# Fitting an antibody to an acidic patch on a YcfA-like protein

How does an antibody grip a surface rich in carboxylates and exposed backbone? Polar groups give up water when they are buried, and they need partners in return. Our target, a bacterial YcfA-like protein, poses this problem across loops and helices that also carry a few basic and hydrophobic side chains.

Target sequence: MSKAEKLLAKMRTNPRGWRIDELETVAKRFGIDVRKTGGSHFVFLHPDSELAVTIPFKRPIKPVYVTQFLALLDDIGAEE

Starting antibody Fv: VH: QVQLQESGPGLVKPSQTLSLTCSFSGFSLSISKIRAGWIRQPSGKGLEWLAYINSKGKTAYNPSLKSRLTISKDTSKNQVSLKITSVTAADTAVYFCARVYLGFLSYWGQGTLVTVSS VL: DIQMTQSTSSLSASVGDRVTITCRASQRIGNYLAWYQQKPGKAVKLLIYYTDNLESGVPSRFSGSGSGTDYTLTISSLQQEDFATYFCQQSYSRPYTFGQGTKLEIK

The prefixes H: and L: mark the antibody's heavy and light chains, and unprefixed residues belong to the target. Numbering is sequential along each chain. All structures and outcomes here are computed predictions, untested by experiment.

At the start, the heavy chain meets F30 and much of the stretch from D75 to E80, while the light chain meets G31, D33, P47 and D48. Each variant adds one mutation to the running best and is compared with it.

## 1. H:G103N

Problem: Does binding survive H:G103N intact?

Solution: No, it is predicted to weaken. This CDR-H3 glycine only grazes D48, and the asparagine variant cannot be placed reliably. Crowding or an altered loop shape is possible, but no contact establishes either. We keep the starting design.

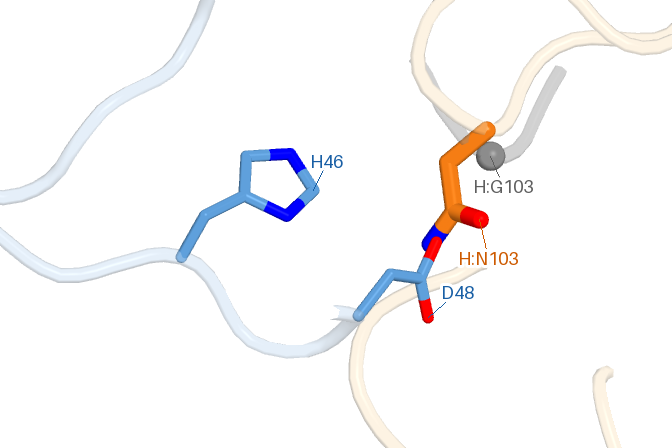
H:G103N, laid onto the earlier design's pose near H46 and D48, with the old side chain gray, the new one orange and target residues blue. In every panel, a dashed line is a polar contact in that particular model; the text follows the consensus of the predictions, so the two can differ.

## 2. H:G103S

Problem: What does H:G103S do to complex formation?

Solution: It is predicted to leave it about the same. Serine rests against D48 and hydrogen-bonds to it through its own backbone. Perhaps a small side chain fits where asparagine does not. The added contacts bring no clear advantage, so glycine stays.

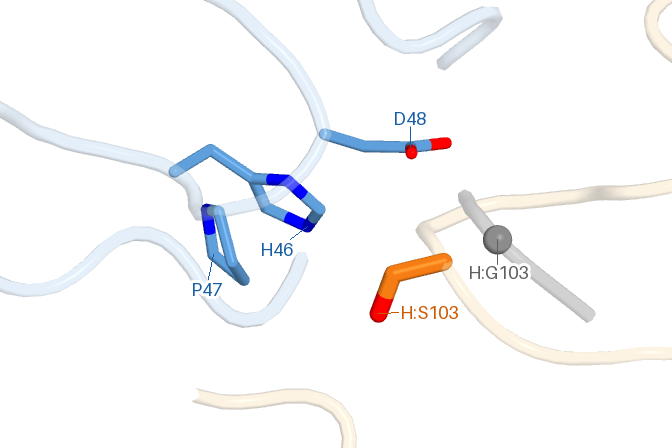
H:G103S beside target H46, P47 and D48.

## 3. L:Y96K

Problem: Does L:Y96K leave affinity unchanged?

Solution: No, predicted affinity increases. In CDR-L3, tyrosine's hydrogen bond to D48 becomes a salt bridge, and a positive charge plausibly suits this acidic loop better than a neutral hydroxyl. Elsewhere, H:R35 gains bonds to E80 and the D74 backbone, H:L29 meets E80, and H:K33 no longer sits near the like charge of R12. This variant becomes the running best.

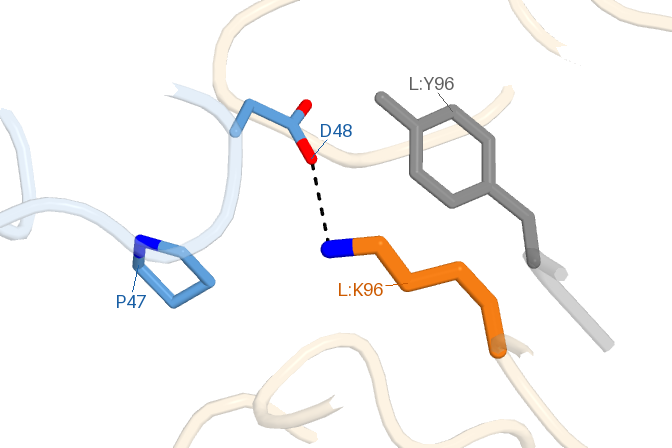
L:Y96K with target P47 and D48.

## 4. L:N31I

Problem: How does binding fare with L:N31I?

Solution: It is predicted to improve. The CDR-L1 asparagine has no lasting target contact, whereas isoleucine lies against G31. Glycine leaves its backbone accessible, and a nonpolar side chain may cover it at little cost in lost hydration.

H:R35, H:S55 and H:R99 also gain contacts with E80, while the bonds from H:L102 to H46, L:Y32 to D33 and L:R94 to D48 drop away, so the benefit may not be purely local. We carry L:N31I forward.

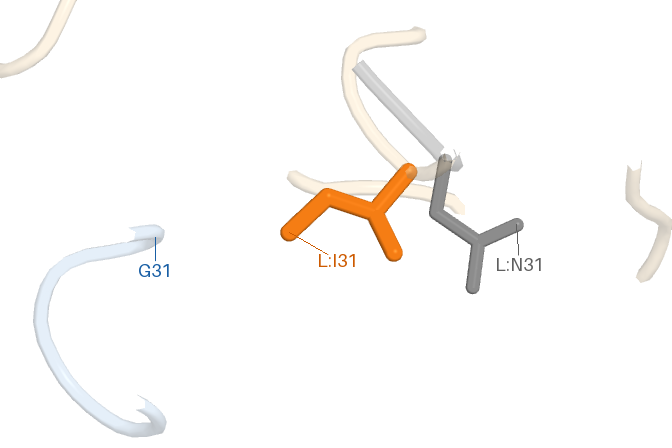
L:N31I beside target G31.

## 5. H:S55T

Problem: What outcome do you expect from H:S55T?

Solution: Complex formation is predicted to be disfavoured. This CDR-H2 serine hydrogen-bonds to E80, which threonine hardly reaches. The hydroxyl is still present, but the added methyl may turn it away. H:R99 also loses its bond to the E80 backbone, and H:Y101 its packing against A78. Serine stays.

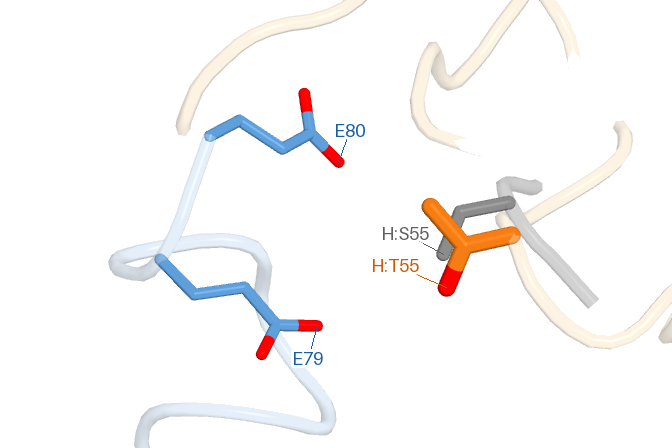
H:S55T near target E79 and E80.

## 6. L:Y32N

Problem: Is affinity the same after L:Y32N?

Solution: No, predicted affinity drops sharply. The CDR-L1 tyrosine lies against G31 and P47 and hydrogen-bonds to the G31 backbone. Asparagine is probably too short to do both jobs, although the variant yields no dependable structure to check. We keep tyrosine.

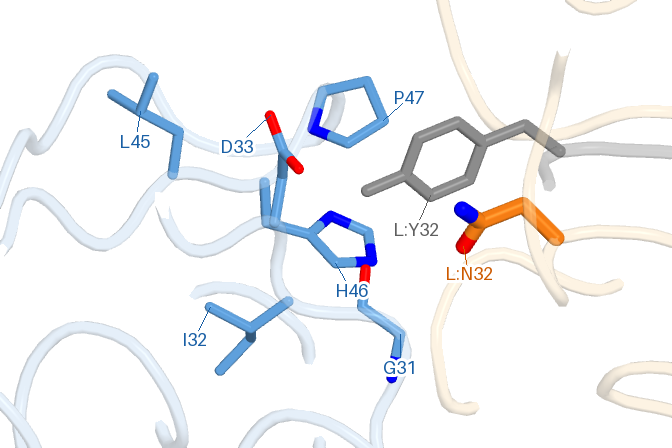
L:Y32N with target G31 to D33 and L45 to P47.

## 7. H:R35N

Problem: Does binding survive H:R35N intact?

Solution: No, it is predicted to weaken greatly. This CDR-H1 arginine hydrogen-bonds to the backbone of D74 and D75, packs against I76 and E80, and forms a salt bridge with E80. Short, neutral asparagine keeps only the D75 bond. H:S55 and H:R99 also lose their bonds to E80, and new contacts nearby apparently fail to compensate. Arginine stays.

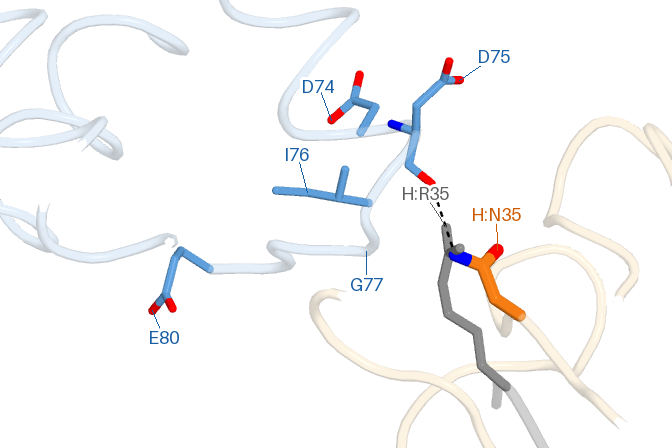
H:R35N beside target D74 to G77 and E80.

## 8. L:Y50E

Problem: How should L:Y50E affect complex formation?

Solution: It is predicted to disfavour it strongly. In the running best, this CDR-L2 tyrosine covers F30 and G31 and hydrogen-bonds to H46 and the F30 backbone. The variant's placement is uncertain, but trading a broad ring for a negative charge near an acidic surface is a likely liability. We keep tyrosine.

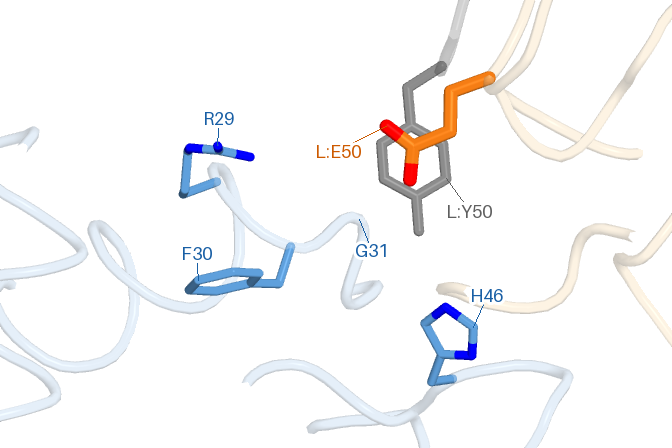
L:Y50E with target R29, F30, G31 and H46.

## 9. H:R35W

Problem: Does H:R35W leave affinity unchanged?

Solution: No, computed affinity falls steeply. Tryptophan leans on D75 and I76 but supplies neither arginine's backbone hydrogen bonds nor its salt bridge, and H:S55 and H:R99 again lose their bonds to E80. Bulk seems a poor substitute for that polar network. The running best stands.

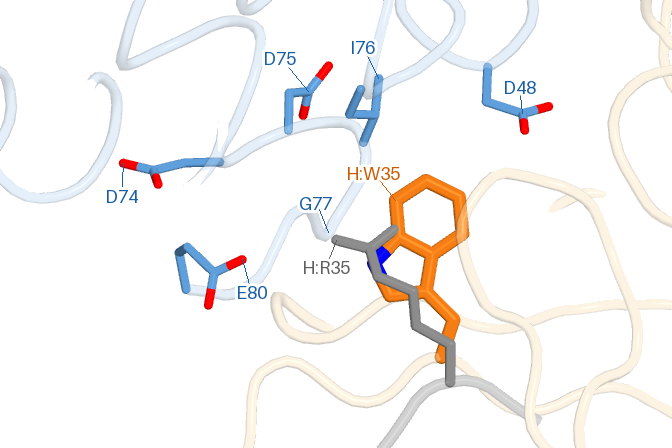
H:R35W among target D48, D74 to G77 and E80.

## 10. L:Y32H

Problem: How does binding fare with L:Y32H?

Solution: It is predicted to be much weaker. Histidine keeps the contact with P47 and both touches and hydrogen-bonds to D33, but gives up tyrosine's hold on G31. The smaller ring finds a new partner, apparently a less valuable one. Tyrosine stays.

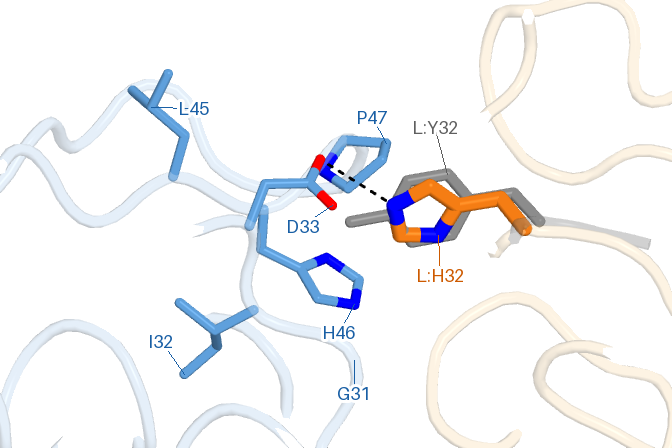
L:Y32H near target G31, D33 and P47.

## 11. L:Y32M

Problem: What do you predict for complex formation with L:Y32M?

Solution: It is computed to be strongly disfavoured. Methionine is hydrophobic, but has neither a flat ring to lay against G31 and P47 nor a hydroxyl to offer the backbone. With no trustworthy pose for the variant, that explanation remains an inference. We set the mutation aside.

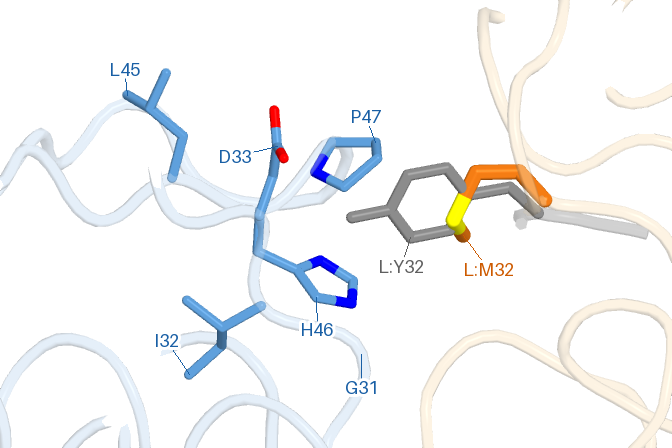
L:Y32M, laid onto the earlier design's pose near target G31, D33 and P47.

## 12. H:G103N

Problem: With L:Y96K and L:N31I in place, does H:G103N leave affinity intact?

Solution: No, predicted affinity drops a long way. Glycine still only brushes D48, and again the asparagine variant has no reliable placement, so contacts do not explain the loss. A residue may matter for the room it leaves or the backbone shape it allows. Glycine stays.

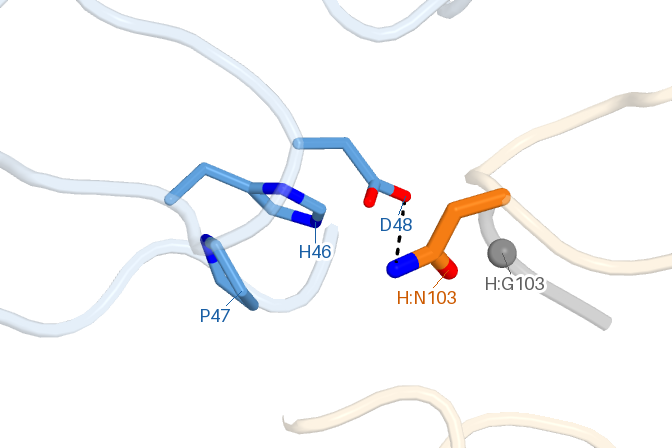
H:G103N beside target H46, P47 and D48.

## 13. H:R35F

Problem: Does binding survive H:R35F intact?

Solution: No, it is predicted to weaken. Phenylalanine sits against D75, I76 and G77, but its ring cannot replace arginine's hydrogen bonds or charge. Neighbouring bonds to A78 and E80 disappear too. The contacts leave unclear why it costs less than tryptophan. We retain arginine.

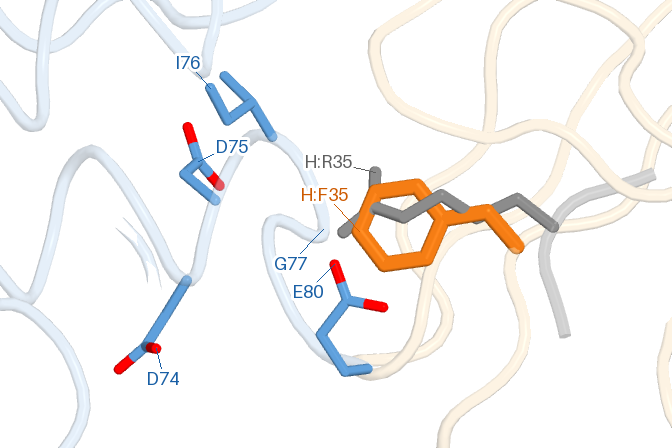
H:R35F with target D74 to G77 and E80.

## 14. L:N53R

Problem: What does L:N53R do to complex formation?

Solution: It is predicted to favour it. The CDR-L2 asparagine makes no persistent contact, while the longer arginine hydrogen-bonds to the backbone of K28 and R29. Carbonyls near a helix end often lack partners within the helix, which may make them good acceptors here. The gain apparently outweighs both the nearby positive charge of R29 and the lost packing of H:L102 against A78. This variant becomes the running best.

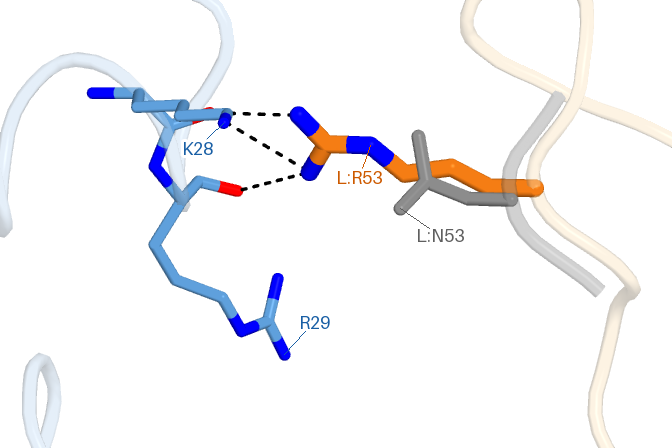
L:N53R beside target K28 and R29.

## 15. L:Y32F

Problem: Is affinity the same after L:Y32F?

Solution: No, predicted affinity falls sharply. Phenylalanine preserves the packing against G31 and P47, but the hydrogen bond to the G31 backbone is gone. Since only the hydroxyl has been removed, this is our cleanest evidence that the ring alone is insufficient. Tyrosine stays.

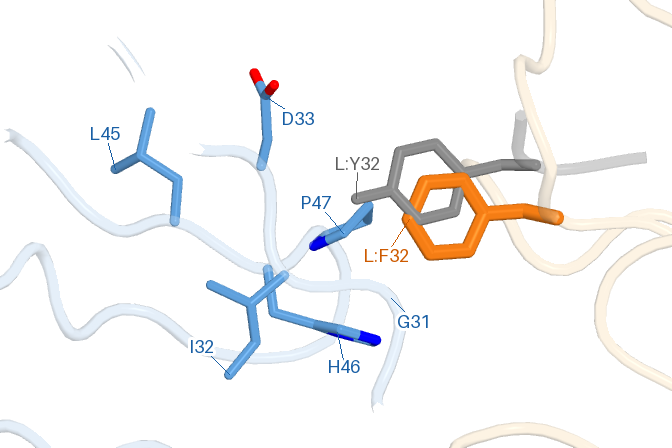
L:Y32F with target G31, D33 and P47.

## 16. H:R35K

Problem: How does binding fare with H:R35K?

Solution: It is predicted to weaken. Lysine keeps the D75 backbone bond, but forms its salt bridge with D48 instead of E80 and loses D74 and I76. H:L29 and H:R99 also lose contacts with E80. The charge is unchanged, which suggests that arginine's broad, flat guanidinium group matters for engaging several partners at once. We keep arginine.

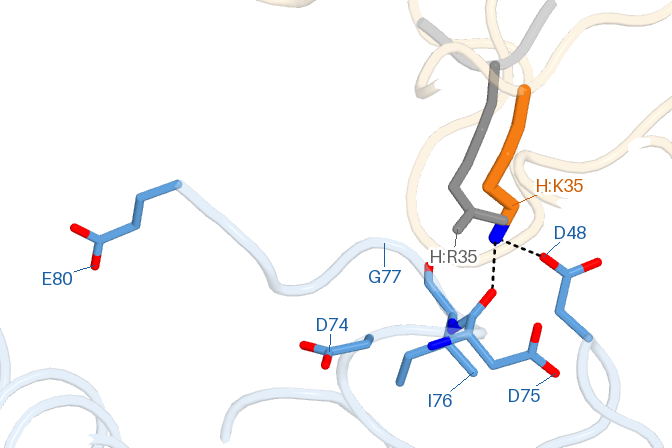
H:R35K among target D48, D74 to G77 and E80.

## 17. L:Y32T

Problem: What outcome do you expect from L:Y32T?

Solution: Complex formation is predicted to be strongly disfavoured. Threonine has a hydroxyl, but holds it close to the main chain, probably too close to mimic tyrosine's bond to G31. It also lacks the ring that meets P47. No firm structure is available to confirm this reading, and the running best stands.

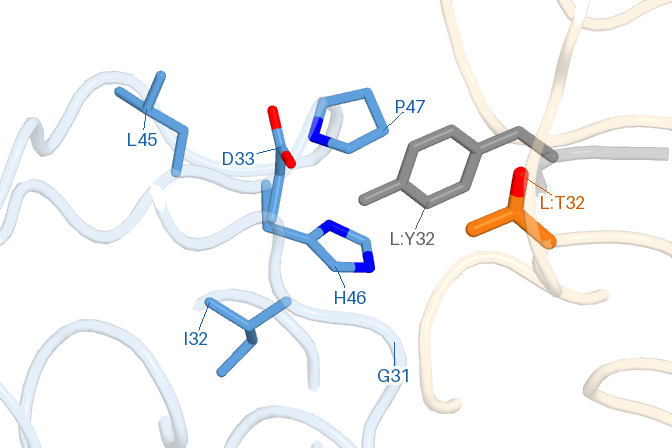
L:Y32T near target G31, D33 and P47.

## 18. L:Y32N

Problem: With L:N53R in place, does L:Y32N leave affinity intact?

Solution: No, predicted affinity again drops greatly. Asparagine touches G31 and bonds to its backbone, but loses P47, and the antibody shifts on the target. H:Y52 gains contacts with D48 and D75, and H:R35 pairs with E79, while H:K58 parts from E50 and H:L29 and H:R99 lose contacts with E80. The G31 bond seems insufficient without tyrosine's reach and packing. Tyrosine stays.

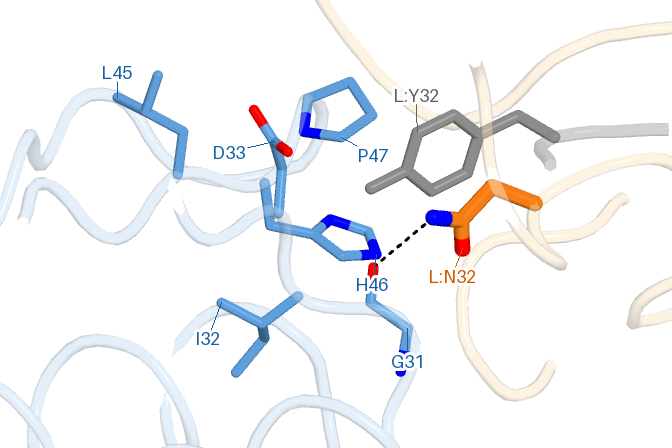
L:Y32N beside target G31 to D33 and L45 to P47.

## What does this target want?

The best design combines L:Y96K, L:N31I and L:N53R. It is predicted to bind far better than the start, and its interface is modelled with confidence.

Final sequence: VH: QVQLQESGPGLVKPSQTLSLTCSFSGFSLSISKIRAGWIRQPSGKGLEWLAYINSKGKTAYNPSLKSRLTISKDTSKNQVSLKITSVTAADTAVYFCARVYLGFLSYWGQGTLVTVSS VL: DIQMTQSTSSLSASVGDRVTITCRASQRIGIYLAWYQQKPGKAVKLLIYYTDRLESGVPSRFSGSGSGTDYTLTISSLQQEDFATYFCQQSYSRPKTFGQGTKLEIK

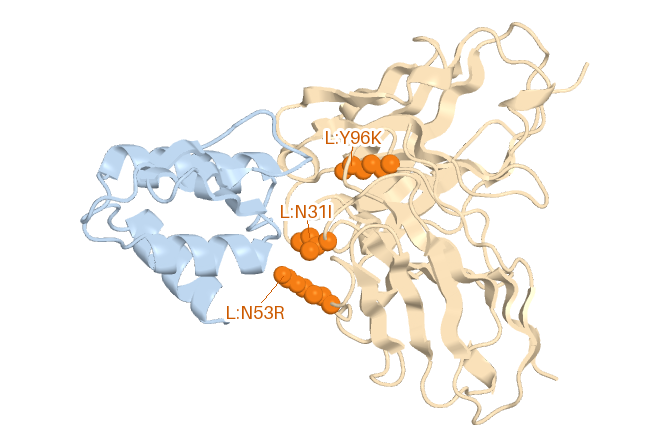
The whole final complex, with the target pale blue, the binder pale orange and side chains that differ from the start shown as orange spheres.

The predictions favour positive side chains facing the acidic loop, where L:K96 and L:R94 pair with D48 in the final model and H:K58 pairs with E50. They also favour long hydrogen-bond donors that reach exposed backbone: L:R53 at K28 and R29, and H:R35 at D74 and D75. H:R35 holds E80 as well, helped by H:R99 and the small hydroxyl-bearing H:S55.

Around F30 and G31, they favour nonpolar cover from L:I31 and H:L102, together with L:Y32 and L:Y50, which both pack and hydrogen-bond. Beside D48, H:103 is best kept small, as glycine or serine.

They argue against glutamate at L:50, asparagine at H:103, and aromatic or shorter replacements for H:R35. Even conservative exchanges deserve suspicion: L:Y32F, H:R35K and H:S55T each preserve the general character of a side chain, yet each loses a specific polar contact and lowers predicted affinity.